# Interface mutations in a minibinder against a Thermoproteaceae HEPN protein

The target is a HEPN domain-containing protein from Thermoproteaceae. Its binding site is mostly helical, with adjoining loops, and mixes aromatic and aliphatic side chains with charged ones.

Target sequence: MERWLVKAGRYRRYAQRSLAAGEYDLACFLAQQAGEFLLMALLIREAGAGPLTHSLYEMAKRLAQMKSAHVPEDVARCAKSLEEHYIQARYPDARLGPYEEWEAEECLRCLDLLWKWTDGLR

Starting 64-residue binder: MVTVEDVRRAFEADPDRVITRVLDNEELFERLLARKKEKGGQGDPAVMFEAIVEVLAEYLRSNQ

The two are predicted to dock like this:
Amino acid sequence: MERWLVKAGRYRRYAQRSLAAGEYDLACFLAQQAGEFLLMALLIREAGAGPLTHSLYEMAKRLAQMKSAHVPEDVARCAKSLEEHYIQARYPDARLGPYEEWEAEECLRCLDLLWKWTDGLR
Amino acid sequence: MVTVEDVRRAFEADPDRVITRVLDNEELFERLLARKKEKGGQGDPAVMFEAIVEVLAEYLRSNQ
């Protein structure tokens, strides 16, 4: 059960390492995956099962519902932005060009915001 | 014995399994970073997944 949270932390560190190394595609891929593992860990803890979706926004909404909370607008926008990289990074034909530094920086900012929000749900 | 093409077929059948084998091993993650730098094309996902396949193939050849 806590394996998802450990994996989320590992992928977060790898995303930071990837950004520092100039590997912007990998940074966003790992940030999206870390967010998914983070939310999955929390949903499994609260509900005993994770959802059948890769949408970070849908996962965040469900978690907020279970905690009688609301997804803040900035977290919602970040979850929607970050989840796009599940497709864009995995499928070469999904985007029209290479990832850039500013995109990778935004991916990490969004992951950090999501992480902070979930921390506060304690 | 294990070729890059063998791993590419495995990747096509189950991308998450191949990706996880590389990313859940810190040494292989470091090799991935080095391989991506060698290949160039920073920011290009096609290069990223090719590097993942190559790193895993190299590892499997070395360890059976």

All structures and effects on binding are computed, not measured. Each design is built on, and compared with, the best so far, called the incumbent.

## Aromatic contacts and helix 1

With tryptophan in place of Phe49 on binder helix 4, the modelled interaction gets stronger. Phenylalanine rests against target Ala89 and Arg90. The larger indole keeps that packing, reaches target Phe29 and donates a hydrogen bond to the target's Ala89 backbone, which plausibly explains the gain. This design becomes the incumbent.

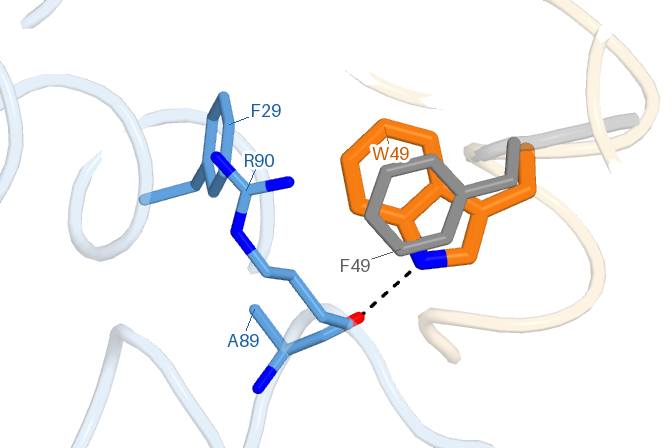
Tryptophan (orange) in place of binder Phe49 (gray), with target Phe29, Ala89 and Arg90 in blue. The close-ups each come from a single predicted structure, whose polar contacts are dashed; only those that persist from model to model count as bonds in the text.

Glycine in place of Phe29 on binder helix 3 is computed to be unfavorable. The ring lies against target Tyr14 and Arg17, whereas glycine makes no lasting contact and may also destabilize the helix.

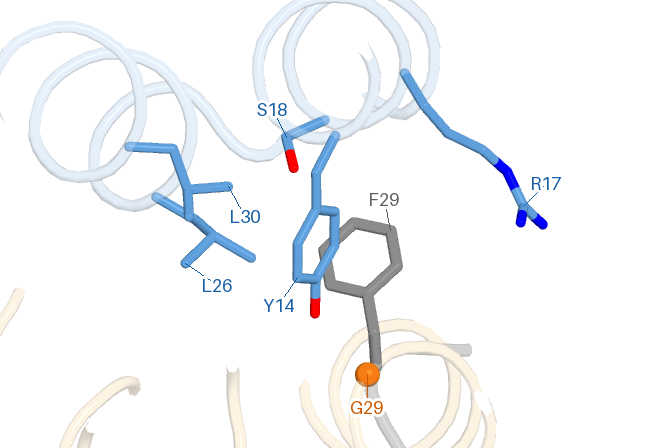
Glycine in place of binder Phe29, near target Tyr14 and Arg17.

Leucine in place of Ala10 on binder helix 1 leaves the ranking essentially unchanged. Neither residue engages the target steadily, and alanine stays.

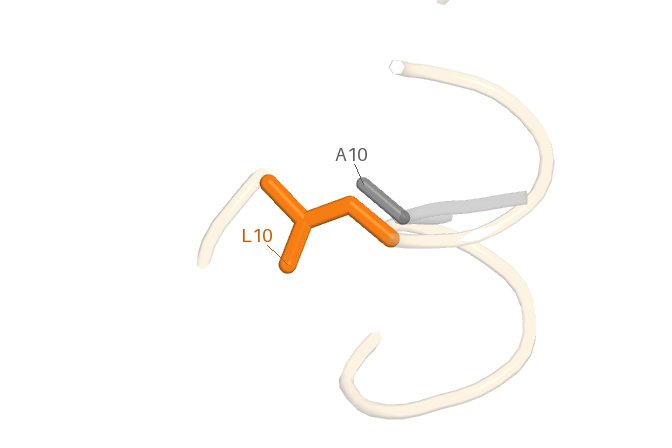
Leucine in place of binder Ala10, with no target residue close enough to draw.

## The binder loop and its flanking helices

A design with arginine in place of Asp44, in the binder loop, ranks about level with the incumbent and is set aside. The backbone hydrogen bond to target Asp25 persists. New packing against target Pro98 is perhaps offset by binder Gln42 letting go of target Gly22.

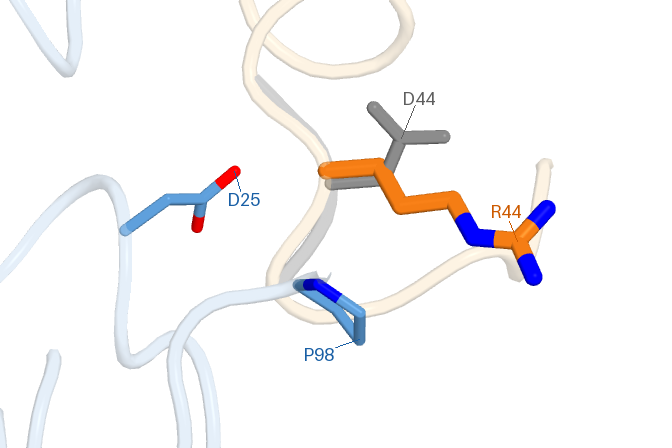
Arginine in place of binder Asp44, beside target Asp25 and Pro98.

Combining aspartate in place of Glu30, leucine in place of Lys39 and arginine in place of Ala46 gives a binder that outperforms the incumbent in silico. Asp30 preserves the salt bridge to target Arg17, and position 39 remains out of steady contact. Unlike alanine, Arg46 reaches target Pro92 and pairs with target Asp93. Binder Glu26 also gains a bridge to target Arg17, while binder Phe29 adds target Leu26 and Leu30. No mutation can be credited individually, and all three are carried forward.

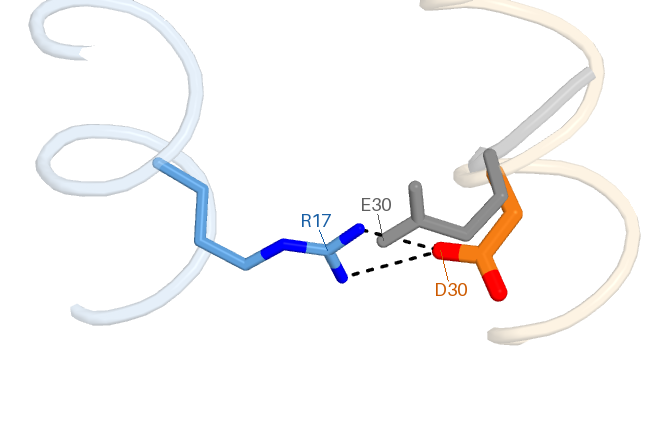
Aspartate in place of binder Glu30, with target Arg17.

Asparagine in place of binder Asp44 ranks lower. Both residues only graze target Asp25 and Pro98, so the contacts do not explain the result.

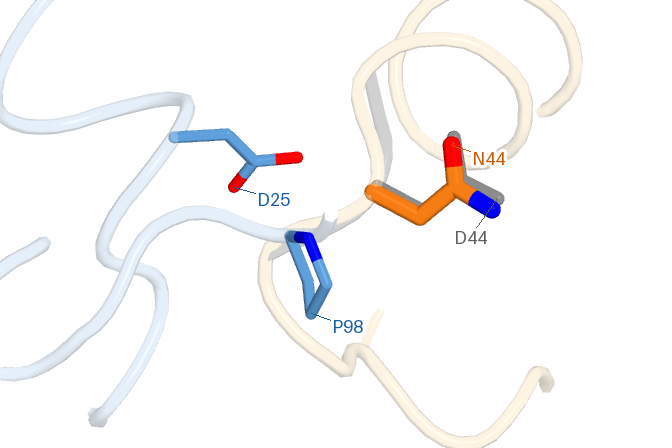
Asparagine in place of binder Asp44, near target Asp25 and Pro98.

## The face of binder helix 3

Lysine in place of binder Leu33 is disfavored by the calculation. Leucine brushes target Arg17, Ser18, Glu23 and Leu26, while lysine lies against Glu23 and hydrogen-bonds to the target's Ala21 backbone. The binder shifts, however: its Asp16 trades target Arg90 for other partners, and its Leu23 loses target Tyr11 and Tyr14. These losses may outweigh the local gain.

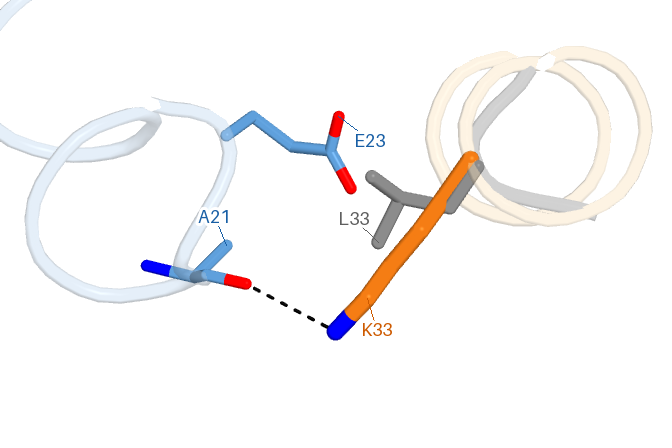
Lysine in place of binder Leu33, near target Ala21 and Glu23, with the old binder superposed on the new pose.

With isoleucine in place of binder Phe29, the modelled interaction gets weaker. The ring spans target Tyr14, Arg17, Leu26 and Leu30, but isoleucine retains only Tyr14. The bridge from binder Glu26 to target Arg17 also disappears. Hydrophobicity alone seems a poor substitute for a broad aromatic face.

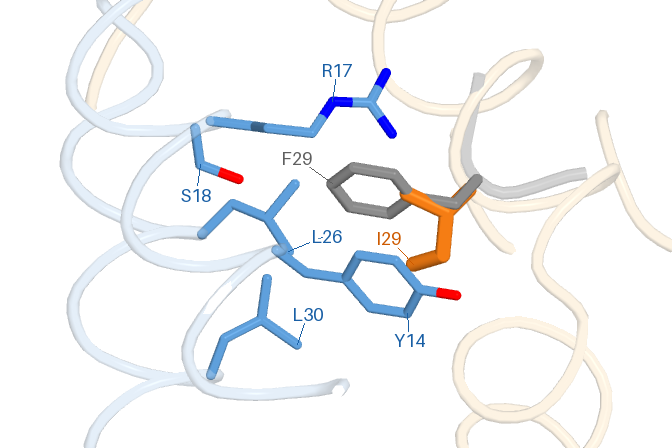
Isoleucine in place of binder Phe29, among target Tyr14, Arg17, Leu26 and Leu30.

Arginine in place of binder Asp30 ranks far lower. The salt bridge to target Arg17 vanishes, and the new side chain finds no stable partner. The binder moves, separating its Asp16 from target Arg90 and its Leu23 from target Tyr11. Repulsion between the introduced arginine and target Arg17 is a likely cause.

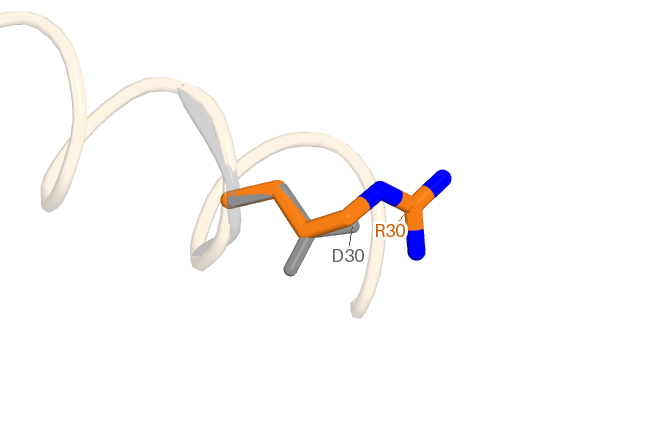
Arginine in place of binder Asp30, with the old binder superposed on the new pose and no target residue within drawing range.

## The turn into binder helix 4

On the current incumbent, arginine in place of Asp44 is computed to be strongly unfavorable. It again meets target Pro98, but binder Pro45 now loses its packing against target Asp25 and Pro92. Because this mutation is neutral in the earlier background, context appears to matter, possibly through the added positive charge of nearby binder Arg46.

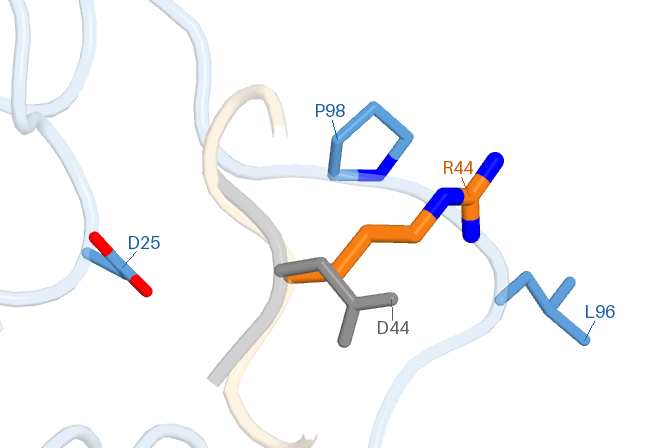
Arginine in place of binder Asp44, with target Asp25, Leu96 and Pro98.

Methionine in place of binder Pro45 underperforms in silico by a wide margin. It keeps proline's contacts with target Asp25, Ala89 and Tyr99 but loses Pro92. The main-chain hydrogen bond between binder Gly43 and target Tyr99 also breaks, suggesting that proline's rigidity positions the preceding loop.

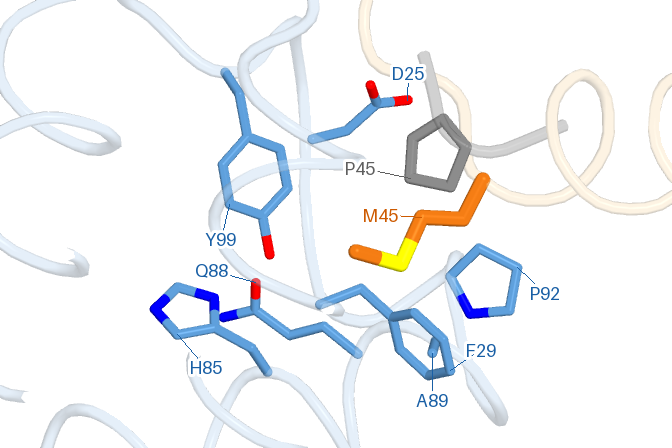
Methionine in place of binder Pro45, among target Asp25, Ala89, Pro92 and Tyr99.

## The hydrophobic center and its rim

The calculation disfavors serine in place of binder Phe29. Of the ring's partners, this small polar residue holds only target Tyr14, and binder Glu26 again parts from target Arg17. As with glycine and isoleucine, reduced coverage of the target is the probable cost.

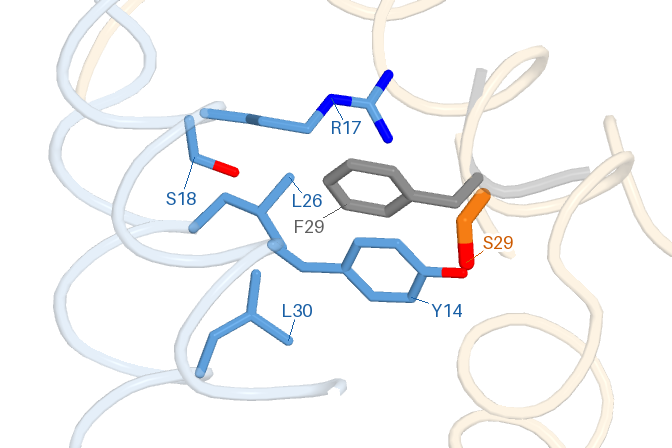
Serine in place of binder Phe29, near target Tyr14, Arg17, Leu26 and Leu30.

Phenylalanine in place of binder Trp49, a reversion, ranks lower. Packing against target Ala89 and Arg90 survives, but this position loses target Phe29 and the backbone hydrogen bond, for which phenylalanine has no side-chain donor. The predicted preference for tryptophan thus holds in both backgrounds.

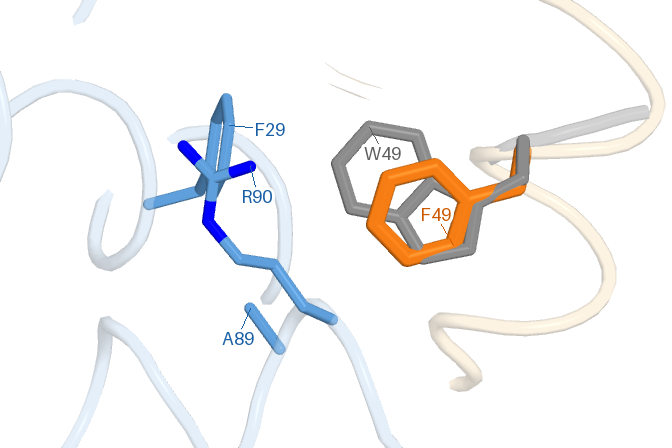
Phenylalanine in place of binder Trp49, beside target Phe29, Ala89 and Arg90.

Phenylalanine in place of Pro15 on binder helix 2 is favored by the calculation. Proline only skims target Arg90, whereas the aromatic ring settles against target Phe29, Tyr86, Ala89 and Arg90. Binder Asp16 exchanges its bridge to Arg90 for packing and a hydrogen bond with target Tyr86. The added burial apparently outweighs the loss of some polar contacts, and this design becomes the incumbent.

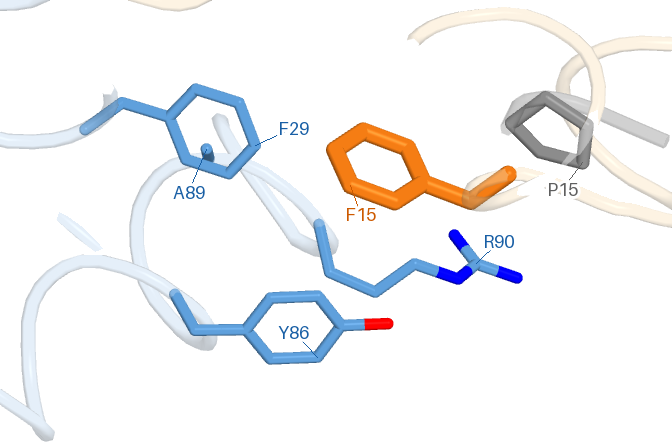
Phenylalanine in place of binder Pro15, with target Phe29, Tyr86, Ala89 and Arg90.

With threonine in place of Met48 on binder helix 4, the modelled interaction gets much weaker. Methionine covers target Leu26 and Ala89, while the shorter threonine hydrogen-bonds to target Asp25 instead. Binder Phe15 also loses target Tyr86 and Ala89. The polar contact seems unable to repay the lost nonpolar packing.

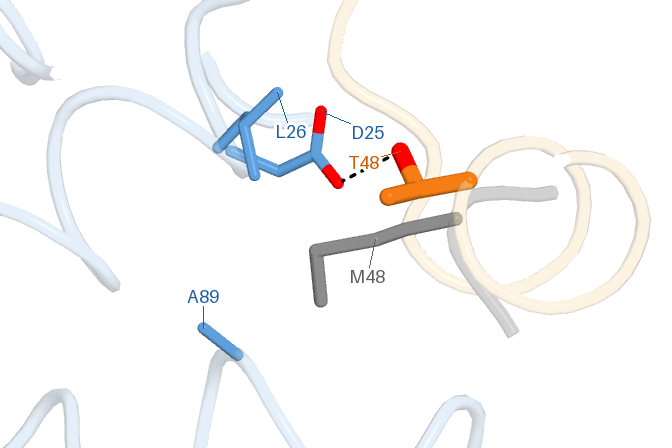
Threonine in place of binder Met48, near target Asp25, Leu26 and Ala89.

Asparagine in place of binder Asp44, now alongside Phe15, makes no appreciable difference in silico and is not retained. Contact with target Asp25 and Pro98 remains marginal, leaving the contrast with the earlier result unexplained.

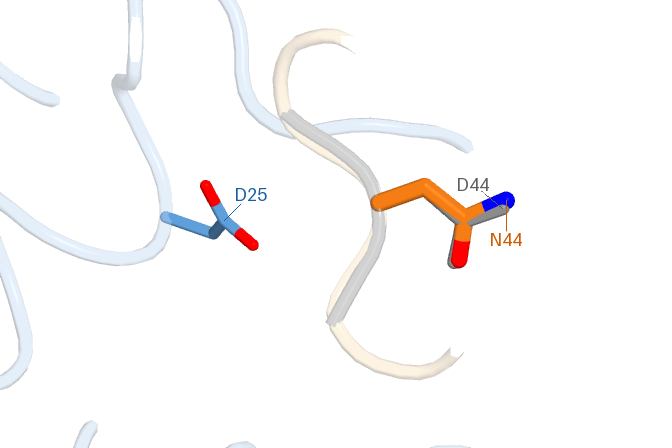
Asparagine in place of binder Asp44, beside target Asp25.

## The whole interface

The best design has phenylalanine in place of Pro15, aspartate in place of Glu30, leucine in place of Lys39, arginine in place of Ala46 and tryptophan in place of Phe49. It ranks far higher than the starting binder, and its interface is predicted with confidence.

Final sequence: MVTVEDVRRAFEADFDRVITRVLDNEELFDRLLARKKELGGQGDPRVMWEAIVEVLAEYLRSNQ

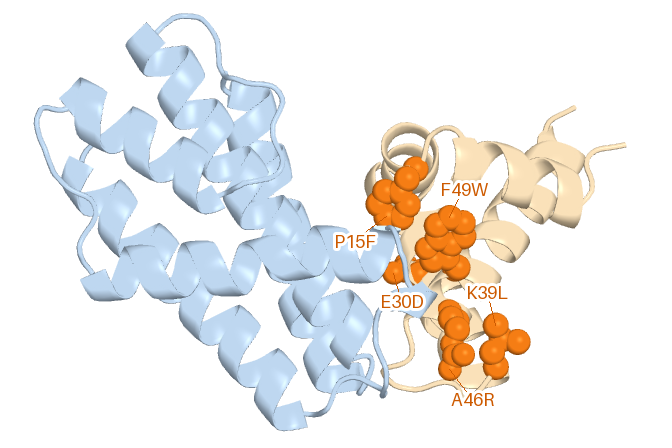
The final complex, with the target in pale blue, the binder in pale orange and the mutated side chains as orange spheres.

The predictions favor large nonpolar side chains at the center of this site: binder Phe15 against target Phe29 and Tyr86, binder Phe29 across target Tyr14, Arg17 and Leu30, and binder Met48 over target Leu26 and Ala89. They prefer tryptophan at binder position 49, where it can hydrogen-bond to the target backbone, an acid at position 30 facing target Arg17, and proline at position 45. Binder Ile19 and Leu23 add packing, and salt bridges link binder Asp24 to target Lys7 and Arg10 and binder Lys36 to target Glu23 and Asp25, although no mutation tests these positions.

In the binder, the calculations argue against smaller side chains at positions 29, 48 and 49, positive charge at 30 or 33, and flexible methionine at 45. Position 44 is best left as aspartate, since its tested replacements are neutral or unfavorable depending on the background.